Nanobody variants against a RelE/ParE family toxin

The target is a bacterial RelE/ParE family toxin from a type II toxin-antitoxin system.

Target sequence: MPYEIVLTVEAIGDLRNLRADLRSKARSAIETYLRYEPMKVSKSRIKRLRGLLHPEYRLRVDELRVFYDIRENTVEVLAIVPKSEAEDWLEQNGEADEGSNSERSSE

Starting nanobody: EVQLVESGGGLVQPGRSLTLSCAASGFDFIDYDYGWYRQAPGKQRELVAAIDGGLKFYADSVKGRFTISRDNAKNSIYLQMNSLRPEDTALYYCAAVSYGRGEYDYWGQGTQVTVSS

In silico complex, binder last:
């Protein structure tokens, strides 16, 4: 059963500010990987962010990183940022789960 | 020439539903993304819902009550508004956002929605 994909105010702004080629790639990847199997972790595409309560997941799209949560049958896209900005975005916007022994996303 | 024409507004009681439509012409419909904006008297215009391809956005104030959709064959965008409240009273605008450099936003003239008992 397909998920509904909904963007936050930040995420729709991110998407609309991308150059046309990157915007097309991001939209295509979100449809391909998040519409049906948004929890299917892989080395090259989807990573679960184990040290965080929020966001739960990250999708890799070439130089872009898509951060999202899953709520019932909805994928909520929180941000679409360049790889170079991803760690800073997580530090500023992520909600850490300090009570668990989990793998750190940065080193 | 680019045209966006809204329809479906009106006066309705709280808790009722309306469907707004926006017919687009004068450009390649699929090259644009769309949104519904609203403006109440004395307030800033706000984005209510948007549809970029198959990806949707809703303002917090309308989540779970409003649904945006598009029909590429009819060059049309819709806003289904359920469980209407007095605070949804506003002039509702359809808008198109183009890709590419040098693009301009296009706006319809708006359709009035009034929610009152």
């Amino acid at each position: 059963m397909p998920y509904e994909i909904v963007l936050t105010v930040e995420a729709i702004g991110d998407l609309r500010n991308l150059r046309a080629d990157l915007r097309s790639k991001a939209r295509s990847a979100i449809e391909t990987y998040l519409r049906y199997e948004p929890m299917k972790v892989s080395k090259s595409r989807i990573k679960r962010l184990r040290g965080l309560l929020h966001p739960e997941y990250r999708l890799r799209v070439d130089e872009l990183r898509v951060f999202y949560d899953i709520r019932e049958n909805t994928v909520e896209v929180l941000a679409i940022v360049p790889k170079s900005e991803a760690e800073d975005w997580l530090e500023q916007n992520g909600e850490a789960d300090e009570g668990s022994n989990s793998e750190r996303s940065s080193e | 020439e680019v045209q966006l024409v809204e329809s479906g507004g009106g006066l309705v009681q709280p808790g009722r539903s309306l469907t707004l439509s926006c017919a687009a012409s004068g450009f390649d419909f699929i090259d644009y993304d769309y949104g519904w904006y609203r403006q109440a008297p004395g307030k800033q215009r706000e984005l209510v819902a948007a549809i970029d391809g198959g990806l949707k956005f809703y303002a917090d104030s309308v989540k779970g009550r409003f649904t945006i959709s598009r029909d590429n064959a009819k060059n049309s965008i819709y806003l289904q508004m359920n469980s209407l409240r007095p605070e949804d009273t506003a002039l509702y605008y359809c808008a198109a956002v183009s890709y590419g450099r040098g693009e301009y936003d296009y706006w319809g003239q708006g359709t009035q929605v009034t929610v009152s008992s």

The site on the target combines a strand, Glu4 to Leu7, with Thr8 and helical surfaces. The helices carry nonpolar Val9, Ile12, Leu15 and Ile30 alongside charged Arg16, Arg23, Arg27, Glu31 and Arg35. Numbering is sequential along each chain and follows no antibody scheme. Nothing here is measured: all structures and effects on binding are a model's predictions.

In the starting binder, CDR2 pairs with the target strand through the backbone of Lys56, flanked by Leu55 and Phe57. Binder Asp33 and Asp52 form salt bridges with target arginines. Each design is made from, and compared with, the best so far, called the working design.

Design 1. The pair Y99P and G102S appears beneficial to predicted binding. In CDR3, Tyr99 lies against target Arg23 and hydrogen-bonds to Arg27, whereas Pro99 keeps no steady contact. Ser102 reaches target Arg16, which glycine does not, and binder Arg101 gains a backbone hydrogen bond to target Arg23. Neither mutation can be credited alone, and both enter the working design.

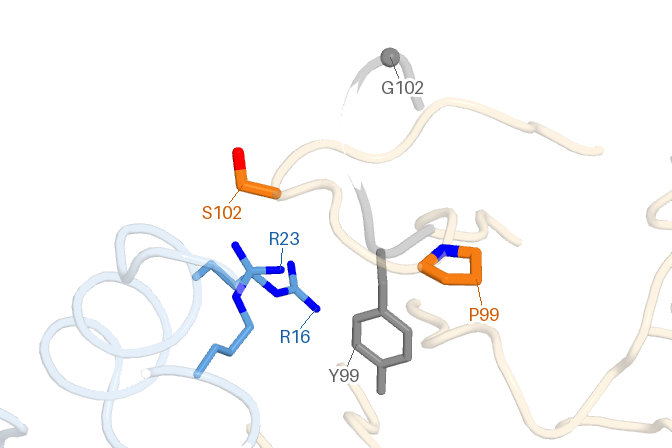
Y99P and G102S near target Arg16 and Arg23, with the old binder laid onto the new pose, old side chains gray, new ones orange and target residues blue. Here and below, any dashes link polar atoms that lie close in one sampled model; the text goes by what most predictions agree on, which may be fewer bonds.

Design 2. Given G100D, the model expects greatly diminished binding. Gly100 in CDR3 grazes target Ala20 and Arg23. Aspartate keeps only the faint Arg23 contact and forms no salt bridge, although binder Pro99 gains a backbone hydrogen bond to that arginine. These contacts do not explain so large a loss.

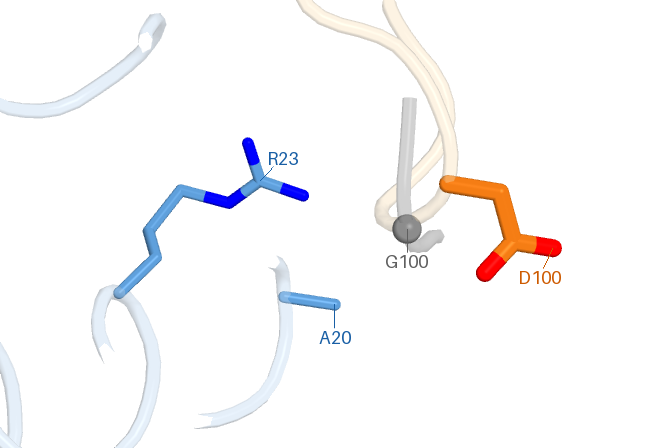
G100D with target Ala20 and Arg23.

Design 3. Following L55V and F57D, the nanobody is predicted to bind far more weakly. Leu55 nestles among target Ile5, Leu7, Arg27 and Ile30, while Phe57 covers target Thr8, Val9 and Ile12. The variant cannot be placed reliably. Lost nonpolar contact is a likely cause, though the two mutations cannot be separated.

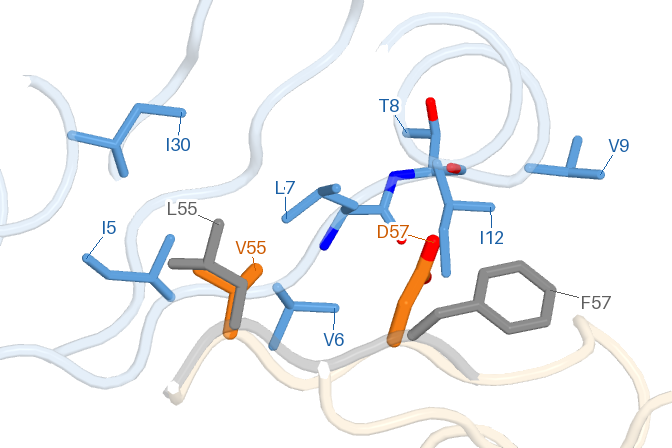
L55V and F57D laid onto the earlier pose, with target Ile5 to Val9, Ile12 and Ile30.

Design 4. G54K modifies CDR2, and computed affinity falls sharply. Gly54 makes a backbone hydrogen bond to target Arg35, and with lysine there the binding arrangement becomes uncertain. A long, positive side chain may be crowded here, or repelled by that arginine.

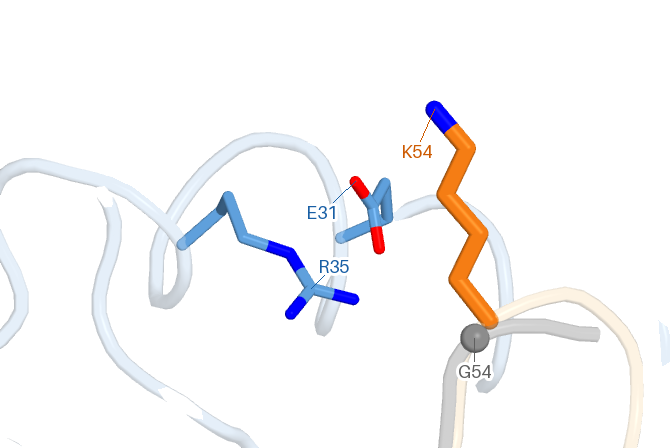
G54K with target Glu31 and Arg35.

Design 5. For predicted binding, D52A with G100Y is about neutral. Asp52 gives up its salt bridge to target Arg16, leaving alanine just within reach of Arg27. Tyr100 rests on target Ala20, and both it and binder Pro99 gain backbone hydrogen bonds to target Arg23. The effects may cancel or both be small. Neither mutation is kept.

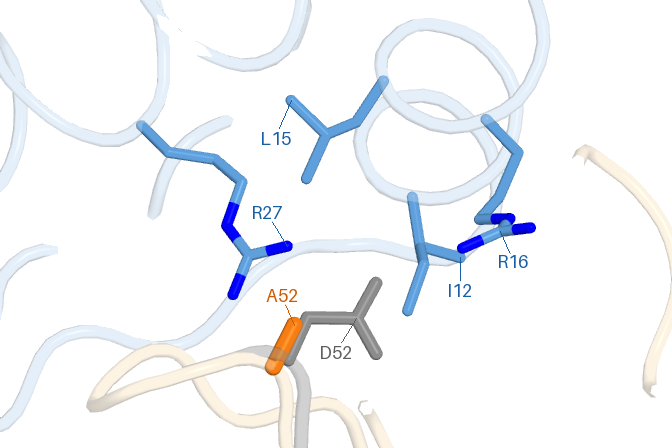
D52A with target Ile12, Leu15, Arg16 and Arg27.

Design 6. D52L appears beneficial to modelled binding. The salt bridge to target Arg16 gives way to light contacts with Ile12, Leu15 and Arg27. Binder Leu55, Arg101 and Tyr104 also lose their interactions with target Leu7, Arg23 and Arg16, respectively. A gain despite these losses suggests that this partly nonpolar spot suits leucine better than a charge. D52L joins the working design.

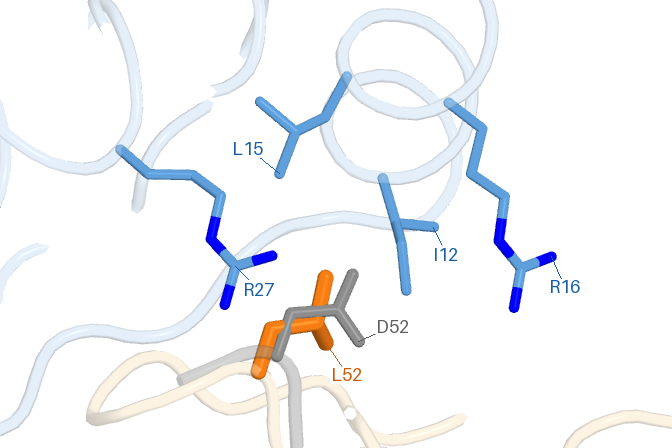
D52L with target Ile12, Leu15, Arg16 and Arg27.

Design 7. Given Y104P, the model expects improved binding. Neither tyrosine nor proline at this CDR3 position now makes steady contact, but binder Leu55 regains target Leu7. The benefit is presumably indirect, perhaps because proline restricts the loop's shape. Y104P is carried forward.

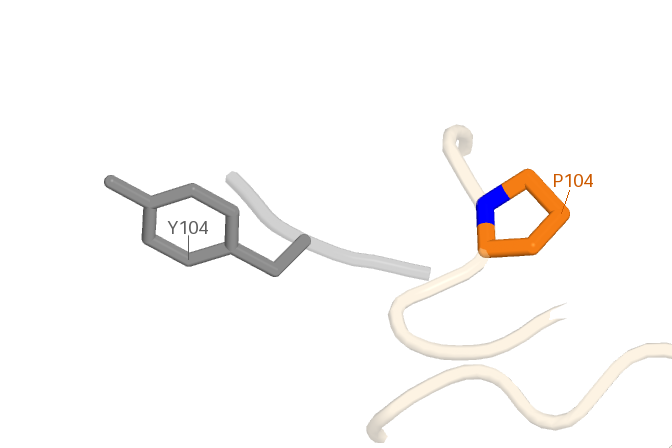
Y104P, with the old binder laid onto the new pose and no target residue near enough to draw.

Design 8. Following P99W, the nanobody is expected to bind more weakly. Pro99 only skims target Arg23 and Arg27, while tryptophan presses against Arg16 and Arg23. The added contact does not account for the decline; the bulky ring may disturb CDR3.

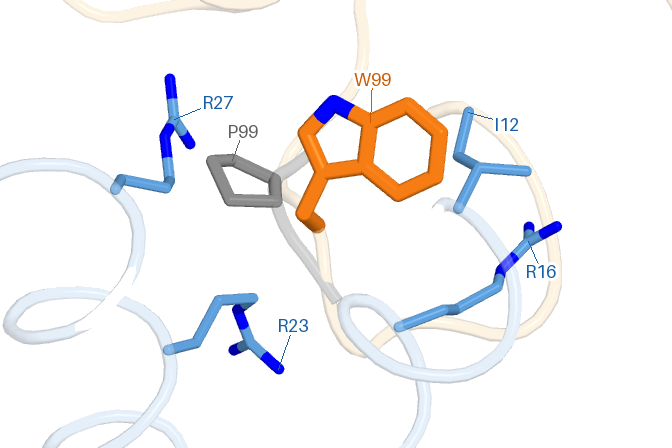
P99W with target Ile12, Arg16, Arg23 and Arg27.

Design 9. P99D and S102T modify CDR3, and predicted affinity holds roughly steady. Asp99 turns proline's faint contacts into salt bridges with target Arg23 and Arg27, and Thr102 meets target Arg16 as serine does. The cost of stripping water from the charges may offset their attraction. The working design is unchanged.

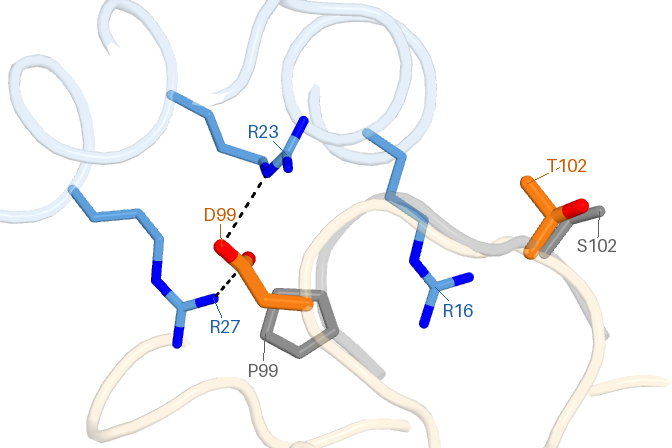
P99D and S102T with target Arg16, Arg23 and Arg27.

Design 10. For computed binding, R101S is essentially neutral. Arginine and serine at this CDR3 position both merely brush target Arg16, so the side chain seems to contribute little. The binder keeps Arg101.

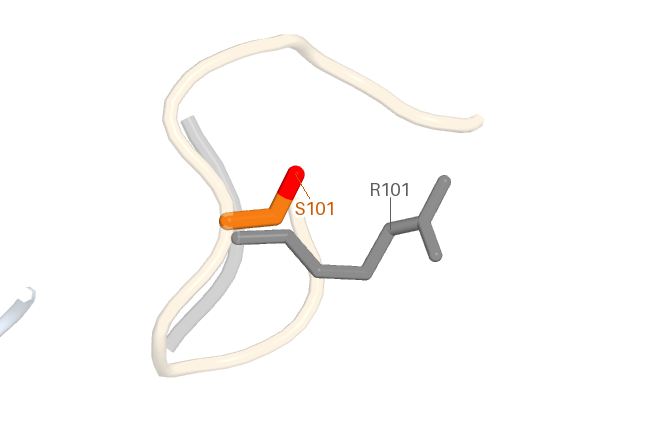
R101S, with no target residue near enough to draw.

Design 11. G54E with L55W appears highly detrimental to predicted binding. Glu54 loses glycine's backbone hydrogen bond to target Arg35 and only grazes that residue and Ile5. Trp55 retains leucine's contacts with target Ile5, Leu7 and Ile30 and adds Leu15, Arg27 and Glu31, hydrogen-bonding to the last. The lost bond or the extra bulk could be responsible, and neither mutation is isolated.

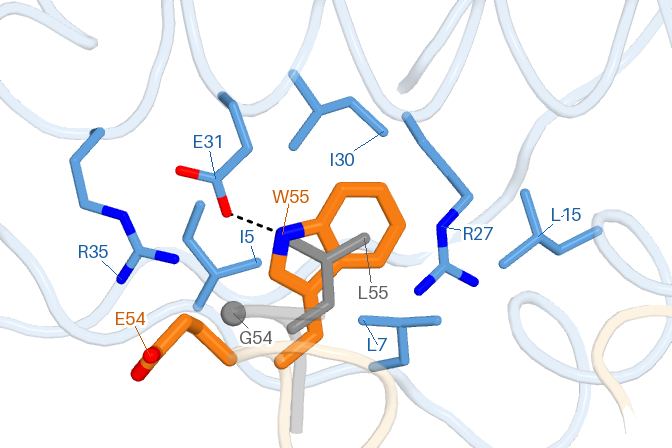
G54E and L55W with target Ile5, Leu7, Leu15, Arg27, Ile30, Glu31 and Arg35.

Design 12. Given L52I and F57Q, the model expects much diminished binding. Ile52 drops leucine's light contact with target Leu15. Gln57 holds target Ile12 but loses Thr8 and Val9, and a new hydrogen bond from binder Tyr58 to target Glu4 does not compensate. Removing the aromatic ring plausibly matters, though L52I may contribute.

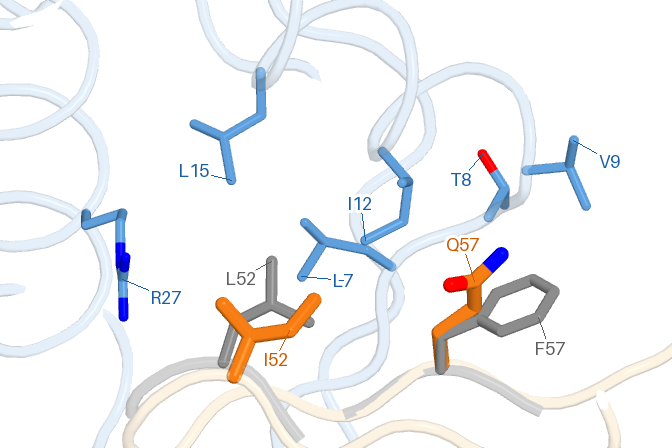
L52I and F57Q with target Leu7, Thr8, Val9, Ile12, Leu15 and Arg27.

Design 13. Following Y58K, the nanobody is predicted to bind more weakly. Tyr58 in CDR2 lies over target Val6, whereas lysine forms a salt bridge with target Glu4. Covering the strand's nonpolar side chain seems worth more than the charge pair.

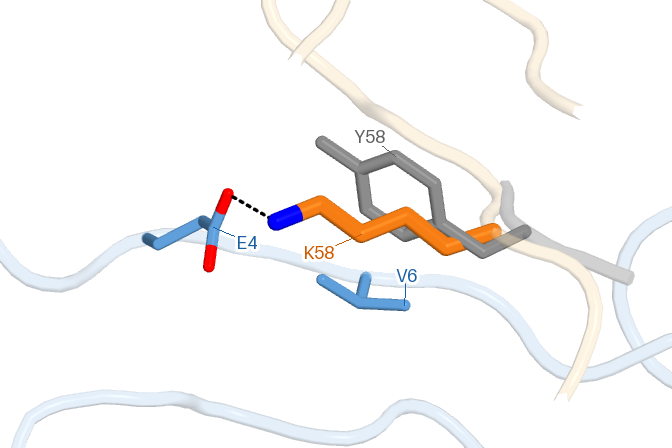
Y58K with target Glu4 and Val6.

Design 14. G100Y alone modifies the binder, and modelled affinity stays about level. Glycine's slight contacts with target Arg16 and Arg23 give way to a backbone hydrogen bond to Arg23, while binder Leu55 loses target Leu7. Position 100 apparently tolerates bulk, so size is unlikely to explain the result for G100D. The working design retains glycine.

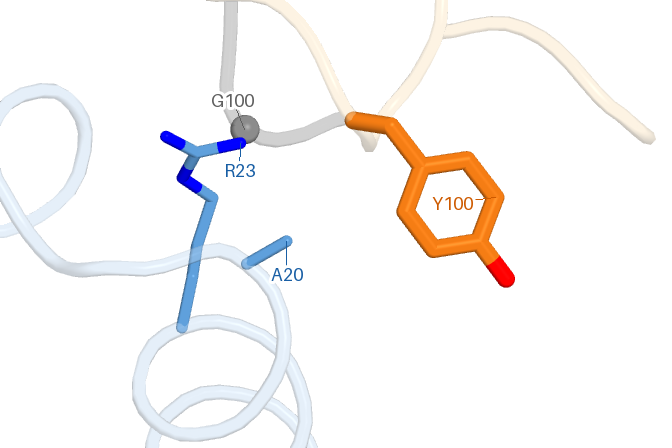
G100Y with target Ala20 and Arg23, the old binder laid onto the new pose.

Design 15. For predicted binding, Y58V is detrimental. Tyrosine's contact with target Val6 disappears and nothing steady replaces it. Together with Y58K, this suggests that the position needs a broad side chain able to reach across that valine.

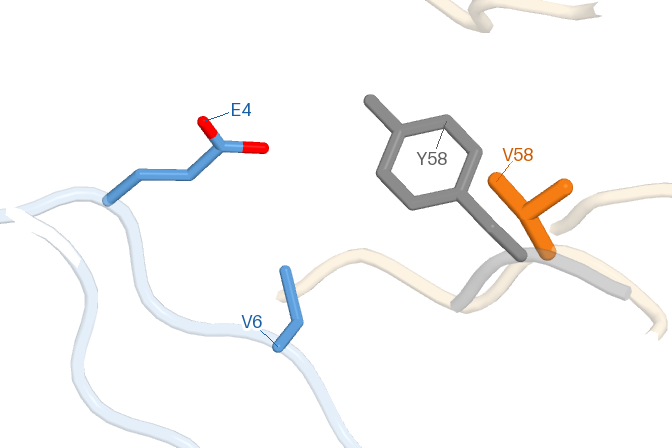
Y58V with target Glu4 and Val6.

Design 16. L55H appears severely detrimental to computed binding. Histidine keeps leucine's contacts with target Ile5, Leu7 and Ile30, adds Arg27 and hydrogen-bonds to Glu31. Binder Gly100 also gains a backbone hydrogen bond to target Arg23. The contacts alone do not explain the drop, but burying a polar ring among nonpolar side chains may be costly.

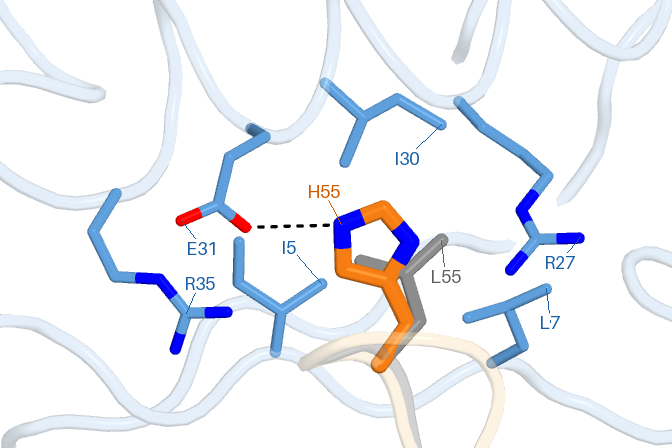
L55H with target Ile5, Leu7, Arg27, Ile30, Glu31 and Arg35.

Design 17. Given F57T, the model expects diminished binding. Threonine stays against target Ile12 and hydrogen-bonds to the backbone of Leu7, but gives up phenylalanine's contacts with Thr8 and Val9. The polar bond apparently cannot replace the ring's coverage, and the binder keeps Phe57.

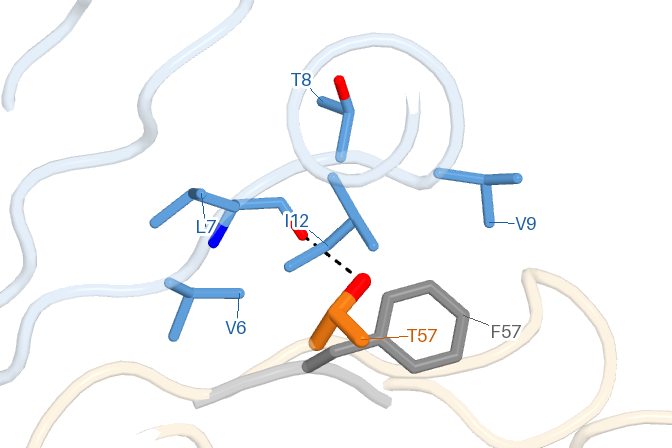
F57T with target Val6, Leu7, Thr8, Val9 and Ile12.

The best overall is design 7, carrying D52L, Y99P, G102S and Y104P. It is predicted to bind far better than the starting nanobody, and its interface is modelled with confidence.

Final nanobody: EVQLVESGGGLVQPGRSLTLSCAASGFDFIDYDYGWYRQAPGKQRELVAAILGGLKFYADSVKGRFTISRDNAKNSIYLQMNSLRPEDTALYYCAAVSPGRSEPDYWGQGTQVTVSS

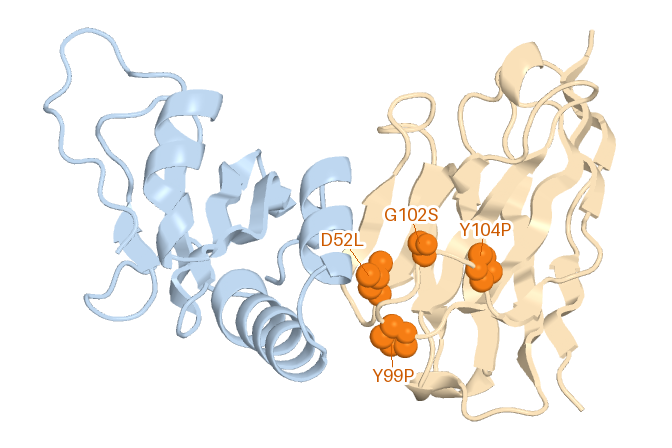
The final complex, with the target pale blue, the binder pale orange and side chains that differ from the start as orange spheres.

Against this target, the predictions favor an interface carried by CDR2. Binder Lys56 pairs its backbone with target Ile5 and Leu7 and forms a salt bridge with Glu4. Around it, they favor glycine at 54, bonded to target Arg35, and leucine at 55, among target Ile5, Leu7 and Ile30. Aromatic rings do best at 57, over target Thr8, Val9 and Ile12, and at 58, over target Val6. Leucine is preferred to aspartate at 52.

Outside CDR2, binder Asp33 pairs with target Arg27, and binder Ser102 rests against target Arg16. The favored CDR3 has prolines at 99 and 104 that make little or no contact, and it tolerates several mutations, though not aspartate at 100 or tryptophan at 99. The predictions argue against large charged residues at 54, polar replacements at 55 and 57, and giving up nonpolar coverage for an extra salt bridge or hydrogen bond, even on a site so rich in arginine.